# Nanobody substitutions at the surface of HU-1

The surface that the nanobody covers on DNA-binding protein HU-1 of *Halalkalibacterium halodurans* is a largely hydrophobic patch of helix, strand and loop residues, bordered by polar and charged side chains. All structures and binding effects described here come from computed models of the complex, and none is measured.

Target sequence: MNKTELIHQVAERTQMSKKDAGEVVNTVFDVIAESLAQGDSVQLIGFGNFEVRERAARKGRNPQTGEEIDIAATKTPAFKAGKQLKDAVK

Starting nanobody (VHH, 118 residues): EVQLVESGGGLVQPGRSLTLSCAASGFLDIGTLMGWYRQAPGKQRELVAAILARYKVYADSVKGRFTISRDNAKNSIYLQMNSLRPEDTALYYCAAFFFLTVGGPAYWGQGTQVTVSS

Here is the predicted structure of the unmutated complex.
Amino acid sequence: MNKTELIHQVAERTQMSKKDAGEVVNTVFDVIAESLAQGDSVQLIGFGNFEVRERAARKGRNPQTGEEIDIAATKTPAFKAGKQLKDAVK
Amino acid sequence: EVQLVESGGGLVQPGRSLTLSCAASGFLDIGTLMGWYRQAPGKQRELVAAILARYKVYADSVKGRFTISRDNAKNSIYLQMNSLRPEDTALYYCAAFFFLTVGGPAYWGQGTQVTVSS
């Protein structure tokens, strides 16, 4: 299923135009991204949780020189599927 | 399970205003599309207005007259209906749609009657 097909499904289920359904779909992803950028999680009841996870600072090696380098802590977006979503794929 | 309870319907004269409220049991998250639908006798149920986050959708027949809003702290949505007309007479339902991308459940209230007549 691609984005166009997703929008068609939303339009059909909600009885809105494809244009408005497209805006609804875009709004979902925009708000999730904005919340994560602020360091907040997004809990979608019955679906899952979008969150930001931190990776600790660590040591690595430059593959070209073999020299030890500092690898800074990073933040990574993640999704944790909820029970209802997991059950839906059984 | 989510329960939706509508209130605020009634009998009003043309040109007057009403405010409908829909209170939900349980938590409404940012991914929950909520809306107002209406069904007049002998007609199919139709969308009146919907809201997801700050994005609002209106049927053409109500644009400029109706305003949907949401109060997350009260777990509620509202429909301000101004300049009411006889053709707005219908049973008005609140709906909530979960898991739009997975085809999750839709929840409907029992409805509140709005009658616009002289």

Numbering is sequential along each chain and follows no antibody scheme. In the starting model, the binder's CDR1 loop meets target T14, V31, V42, L44 and I45. CDR2 lies along the helical stretch from target D20 to V28, CDR3 reaches target T14 and L85, and framework residues cover target T14 to M16. Every substitution is in the binder, and each design is built from and compared with the best design so far.

## 1. L52->Y/F99->Y

Tyrosines replace binder L52 in CDR2, which rests against target V24, T27 and V28, and F99 in CDR3, which has no consistent target contact. Predicted binding is greatly reduced, and the pair is dropped. The variant cannot be placed reliably on the target. A large, hydroxyl-bearing ring may fit poorly on the helix face that leucine covers, but the effects of the two substitutions cannot be separated.

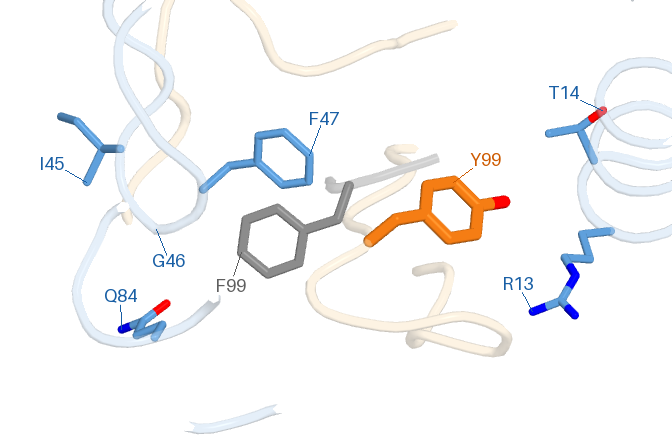
F99->Y near target R13, T14, F47 and Q84, with the old side chain in gray, the new one in orange and target residues in blue. These views use one predicted model apiece and draw its polar contacts as dashes; the description keeps to bonds found in a majority of the models.

## 2. F99->T

Binder F99, without a regular partner on the target, becomes a small, polar threonine. This is predicted to destabilize the complex, so phenylalanine stays. T99 also lacks a persistent contact, leaving the loss unexplained by contacts. A larger hydrophobic residue may help to support CDR3.

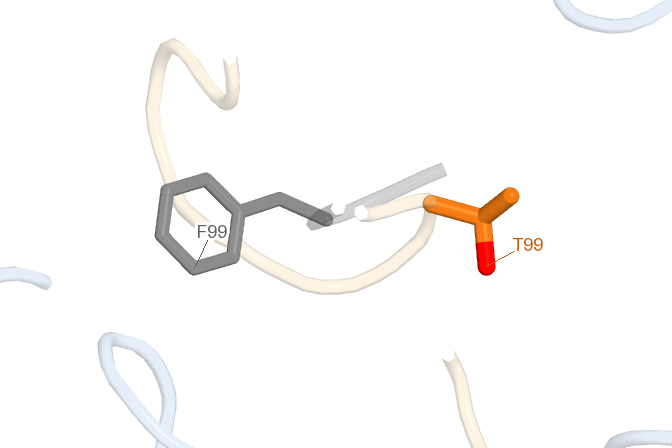
F99->T, with the old binder laid onto the new pose and no target residue close enough to draw.

## 3. D29->F

Phenylalanine replaces binder D29, a CDR1 residue that lies against target L44 and hydrogen-bonds to the backbone of target I45. Affinity is expected to fall sharply, and aspartate is retained. No dependable binding mode emerges. The phenyl ring cannot make the hydrogen bond, and its bulk may also crowd the target's backbone.

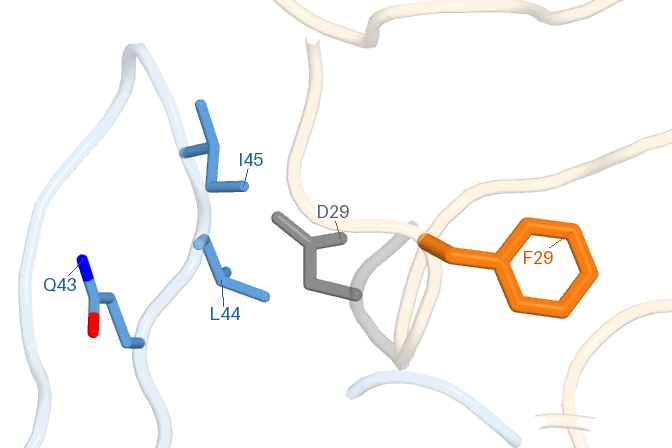
D29->F laid onto the earlier design's pose, beside target Q43, L44 and I45.

## 4. G103->D

Binder G103 in CDR3, which makes no sustained contact, becomes aspartate. Predicted binding is essentially unchanged, and the starting nanobody remains the best design so far. D103 does not engage the target either, although neighboring binder V102 gains contact with target A88. The charge is probably tolerated because it stays outside the interface.

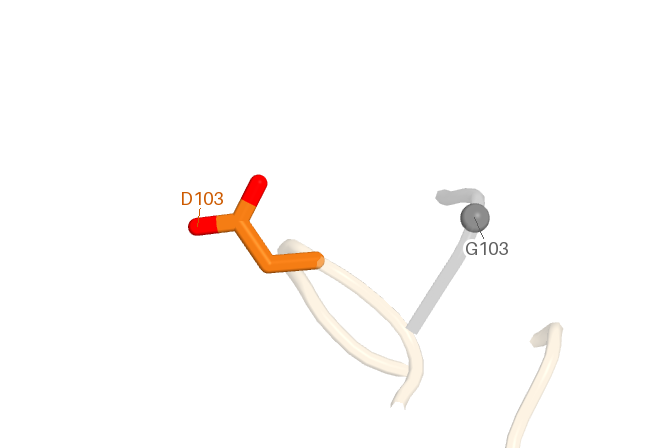
G103->D, with the old binder laid onto the new pose and no target residue within drawing distance.

## 5. L33->Y

Binder L33 in CDR1 sits against target T14 and is exchanged for tyrosine. The substitution is predicted to destabilize the complex severely and is discarded. The nanobody's placement becomes uncertain, suggesting that the space beside target T14 accommodates leucine but not a longer, rigid ring.

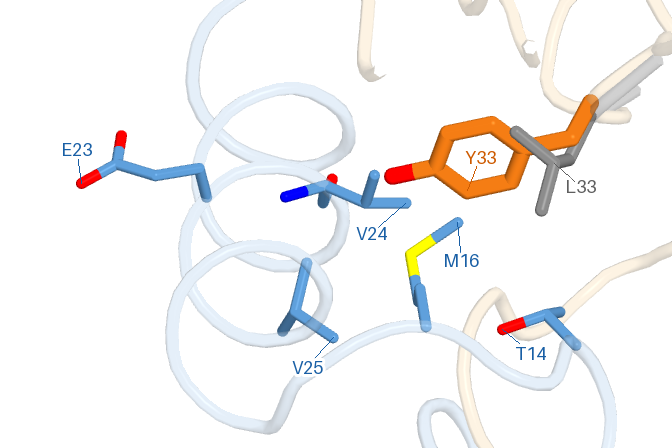
L33->Y laid onto the earlier design's pose, near target T14, M16, E23 and V24.

## 6. T101->M

Methionine replaces binder T101, a CDR3 residue that only grazes target F47. Predicted binding is improved, making this the best design so far. M101 lies against target loop residues I45 and G46, and binder I30 gains contact with target L44. The longer, flexible, nonpolar side chain probably covers surface that threonine cannot reach.

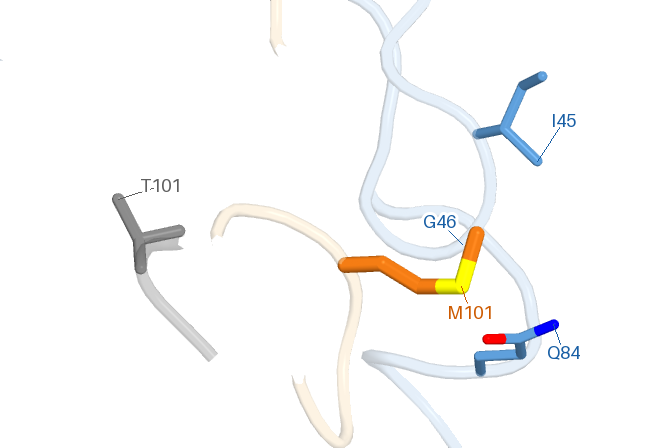
T101->M with target I45, G46 and Q84, the old binder laid onto the new pose.

## 7. D29->S

With M101 in place, serine replaces binder D29, the residue touching target L44 and hydrogen-bonded to the target I45 backbone. Expected affinity is greatly reduced, and D29 stays. The model gives no trustworthy arrangement of the complex. Since a small polar residue fares as poorly as phenylalanine, bulk alone is an unlikely explanation, and aspartate's reach or charge may matter.

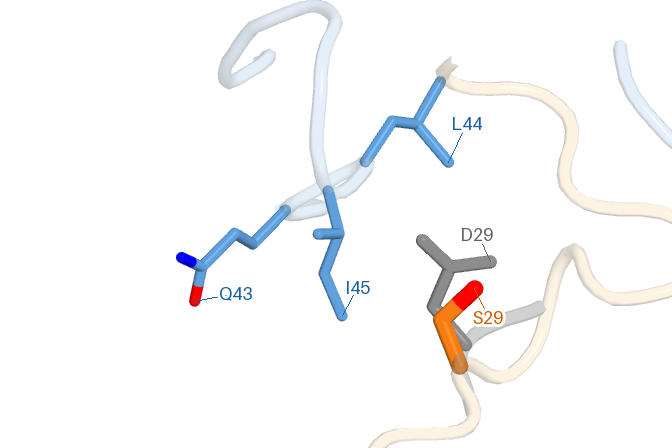
D29->S laid onto the earlier design's pose, beside target Q43, L44 and I45.

## 8. L100->W

Binder L100 in CDR3, which contacts target V28 and L44 in the best design so far, becomes tryptophan. Predicted binding is reduced, so leucine is kept. W100 retains target L44 but loses V28, while binder I30, L52 and F97 lose contact with target L44, T27 and R13, respectively. The broad indole ring may push the surrounding loops out of position.

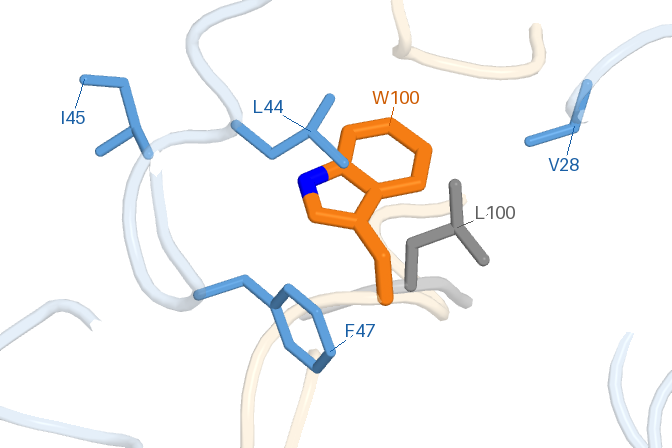
L100->W among target V28, L44, I45 and F47.

## 9. V102->N

Binder V102 in CDR3 nestles against target Q84 and L85, and its backbone hydrogen-bonds to that of target G46. Replacing it with asparagine is expected to reduce affinity, and the change is set aside. N102 holds no stable contact, binder I30 parts from target L44, and binder L100 parts from target V28. Valine's nonpolar packing probably holds the loop where the backbone bond can form.

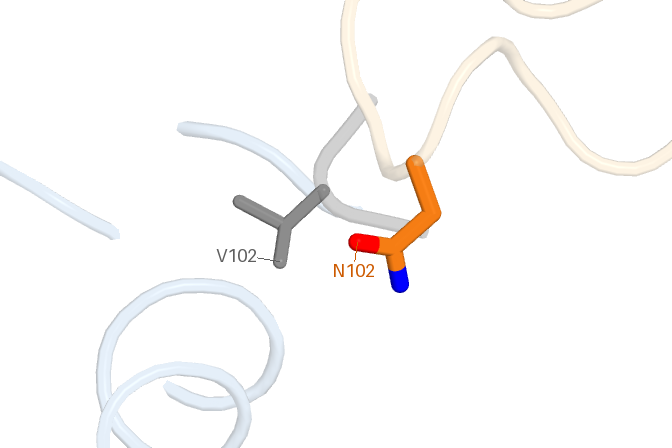
V102->N, with the old binder laid onto the new pose and no target residue near enough to show.

## 10. D29->L/L33->W

Two CDR1 positions change together. Leucine replaces binder D29, which engages target L44 and the I45 backbone, and tryptophan replaces binder L33, now touching target T14 and M16. The pair is predicted to destabilize the complex strongly and is not carried forward. With no reliable model of the interface, the cause could be the missing carboxylate, the added ring or both.

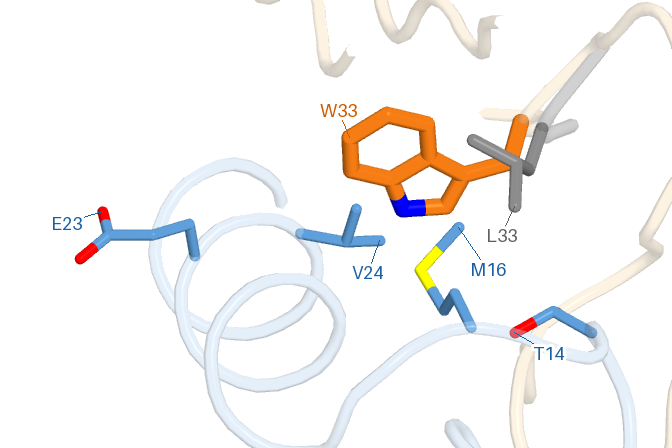
L33->W from the paired substitution, laid onto the earlier design's pose near target T14, M16, E23 and V24.

## 11. V102->D

Aspartate takes the place of binder V102, next to target G46, Q84 and L85. A large reduction in predicted binding follows, and valine is retained. The nanobody's position is left unresolved. Burying a charge against target L85 would cost more than burying a neutral amide, which may explain why aspartate fares worse than asparagine.

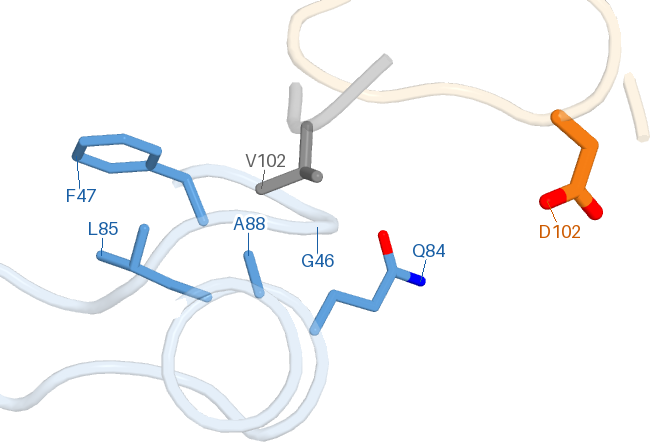
V102->D laid onto the earlier design's pose, with target G46, F47, Q84, L85 and A88.

## 12. L33->W

Binder L33, in contact with target T14 and M16, becomes tryptophan while D29 is left intact. Predicted binding is sharply reduced, so L33 stays. No credible placement is found. This substitution alone is enough to produce a loss like that in design 10 and, together with the tyrosine result, suggests too little room for a large ring.

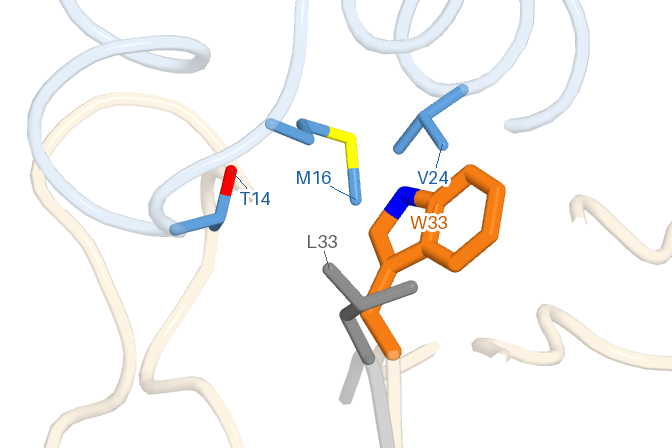
L33->W alone, laid onto the earlier design's pose beside target T14, M16 and V24.

## 13. G104->I

Isoleucine replaces binder G104, a CDR3 residue in marginal contact with target R13. Expected affinity is about the same, and the substitution is not adopted. I104 leans on target R13, and binder L52, Y55 and V102 gain contacts with target V24, D20 and A88, respectively. Binder F97 loses target R13, however, so the new side chain may largely trade one contact for another.

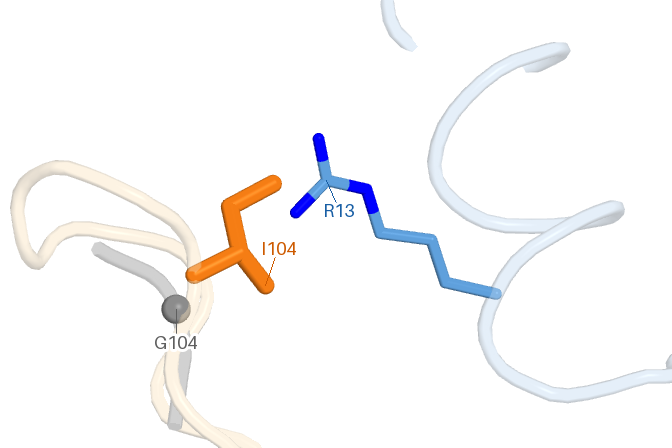
G104->I beside target R13.

## 14. L33->V/L100->F

Binder L33, against target T14 and M16, shortens to valine, while binder L100, against target V28 and L44, becomes phenylalanine. Together they are predicted to destabilize the complex greatly, and both leucines are kept. F100 adds target I32 and F47 to the existing contacts, but V33 only brushes target M16 and V24. Binder Y37 gains target Q15, whereas binder I30 and F97 lose target L44 and R13. Looser packing at position 33 may outweigh the ring's wider reach, although neither substitution is tested alone.

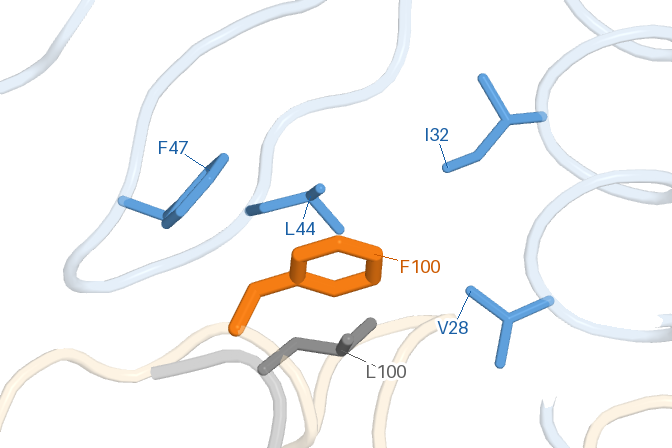
L100->F among target V28, I32, L44 and F47.

## 15. Y55->K

Lysine replaces binder Y55, a CDR2 residue lying across target E23, V24 and T27. The substitution is expected to enhance affinity and joins M101 in the best design so far. K55 keeps contact with target E23 and T27 and forms a salt bridge with E23. Binder L52 exchanges target T27 for V24, binder Y37 gains target Q15, and binder I30 loses target L44. Lysine probably suits this acidic edge because its hydrocarbon stem can lie on the helix while its tip supplies an opposite charge.

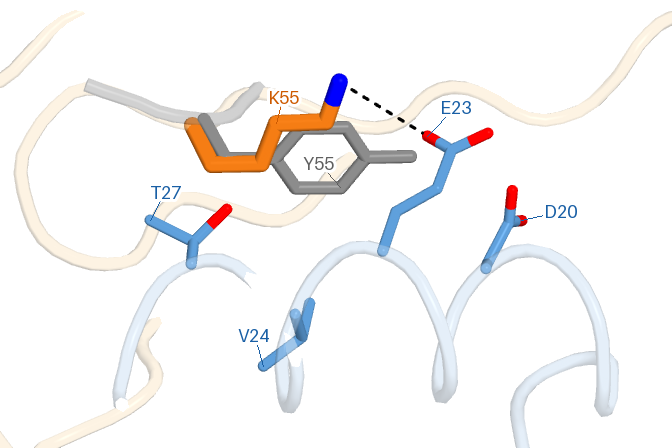
Y55->K facing target D20, E23, V24 and T27.

## 16. G31->L/F99->L

Leucines replace binder G31 in CDR1, which just reaches target L44, and binder F99, which by now rests against target V10 and V24. Predicted binding is improved, and both are carried forward. L31 contacts target V31, while L99 only skims target V10, T14 and V24. Binder L52 regains target T27, binder D29 loses its hydrogen bond to target I45, and binder I30 and Y37 lose target V31 and Q15. New hydrophobic coverage by L31 is a plausible source of the gain, but neither substitution can be credited separately.

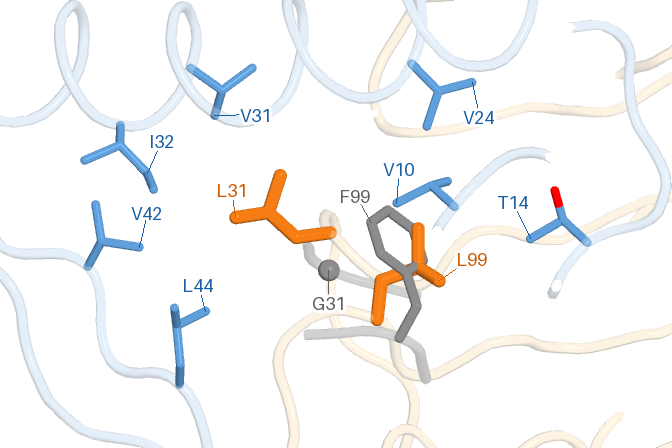
G31->L/F99->L with target V10, T14, V24, V31, I32, V42 and L44.

## The resulting nanobody and the target's preferences

The best design overall is design 16, which carries G31->L/Y55->K/F99->L/T101->M. Its predicted binding is greatly improved over the start, and its interface is modelled with confidence.

Final sequence: EVQLVESGGGLVQPGRSLTLSCAASGFLDILTLMGWYRQAPGKQRELVAAILARKKVYADSVKGRFTISRDNAKNSIYLQMNSLRPEDTALYYCAAFFLLMVGGPAYWGQGTQVTVSS

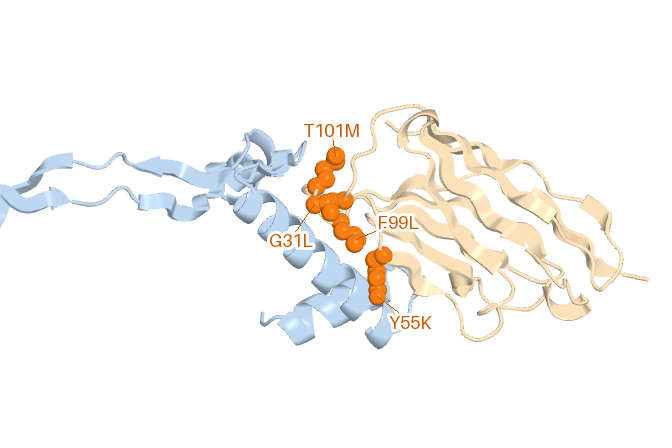
The whole final complex, with the target in pale blue, the binder in pale orange and side chains that differ from the start as orange spheres.

The predictions favor medium-sized nonpolar side chains across the hydrophobic patch. Binder L31 covers target V31, L33 covers target T14 and V24, L52 covers target T27 and V28, and L100 spans target V28 and L44. Binder M101 and V102 meet the target loop at G46, with V102 supplying a backbone hydrogen bond and contact with target Q84 and L85. Binder F27, Y37, L47, V57 and F97 also line the interface, but are not varied.

At the acidic edge, the predictions favor lysine over tyrosine at binder position 55, although its salt bridge to target E23 is not evident in the final model. They also favor keeping binder D29, with the caveat that its replacements are all tested while its hydrogen bond is still present.

The changes to avoid in the binder, according to these models, are large aromatic rings at position 33, tryptophan at 100, threonine at 99, and asparagine or especially aspartate at 102. Extra contacts do not by themselves improve predicted binding, and this surface appears to prefer aliphatic side chains sized to the available space, with complementary charge at the rim.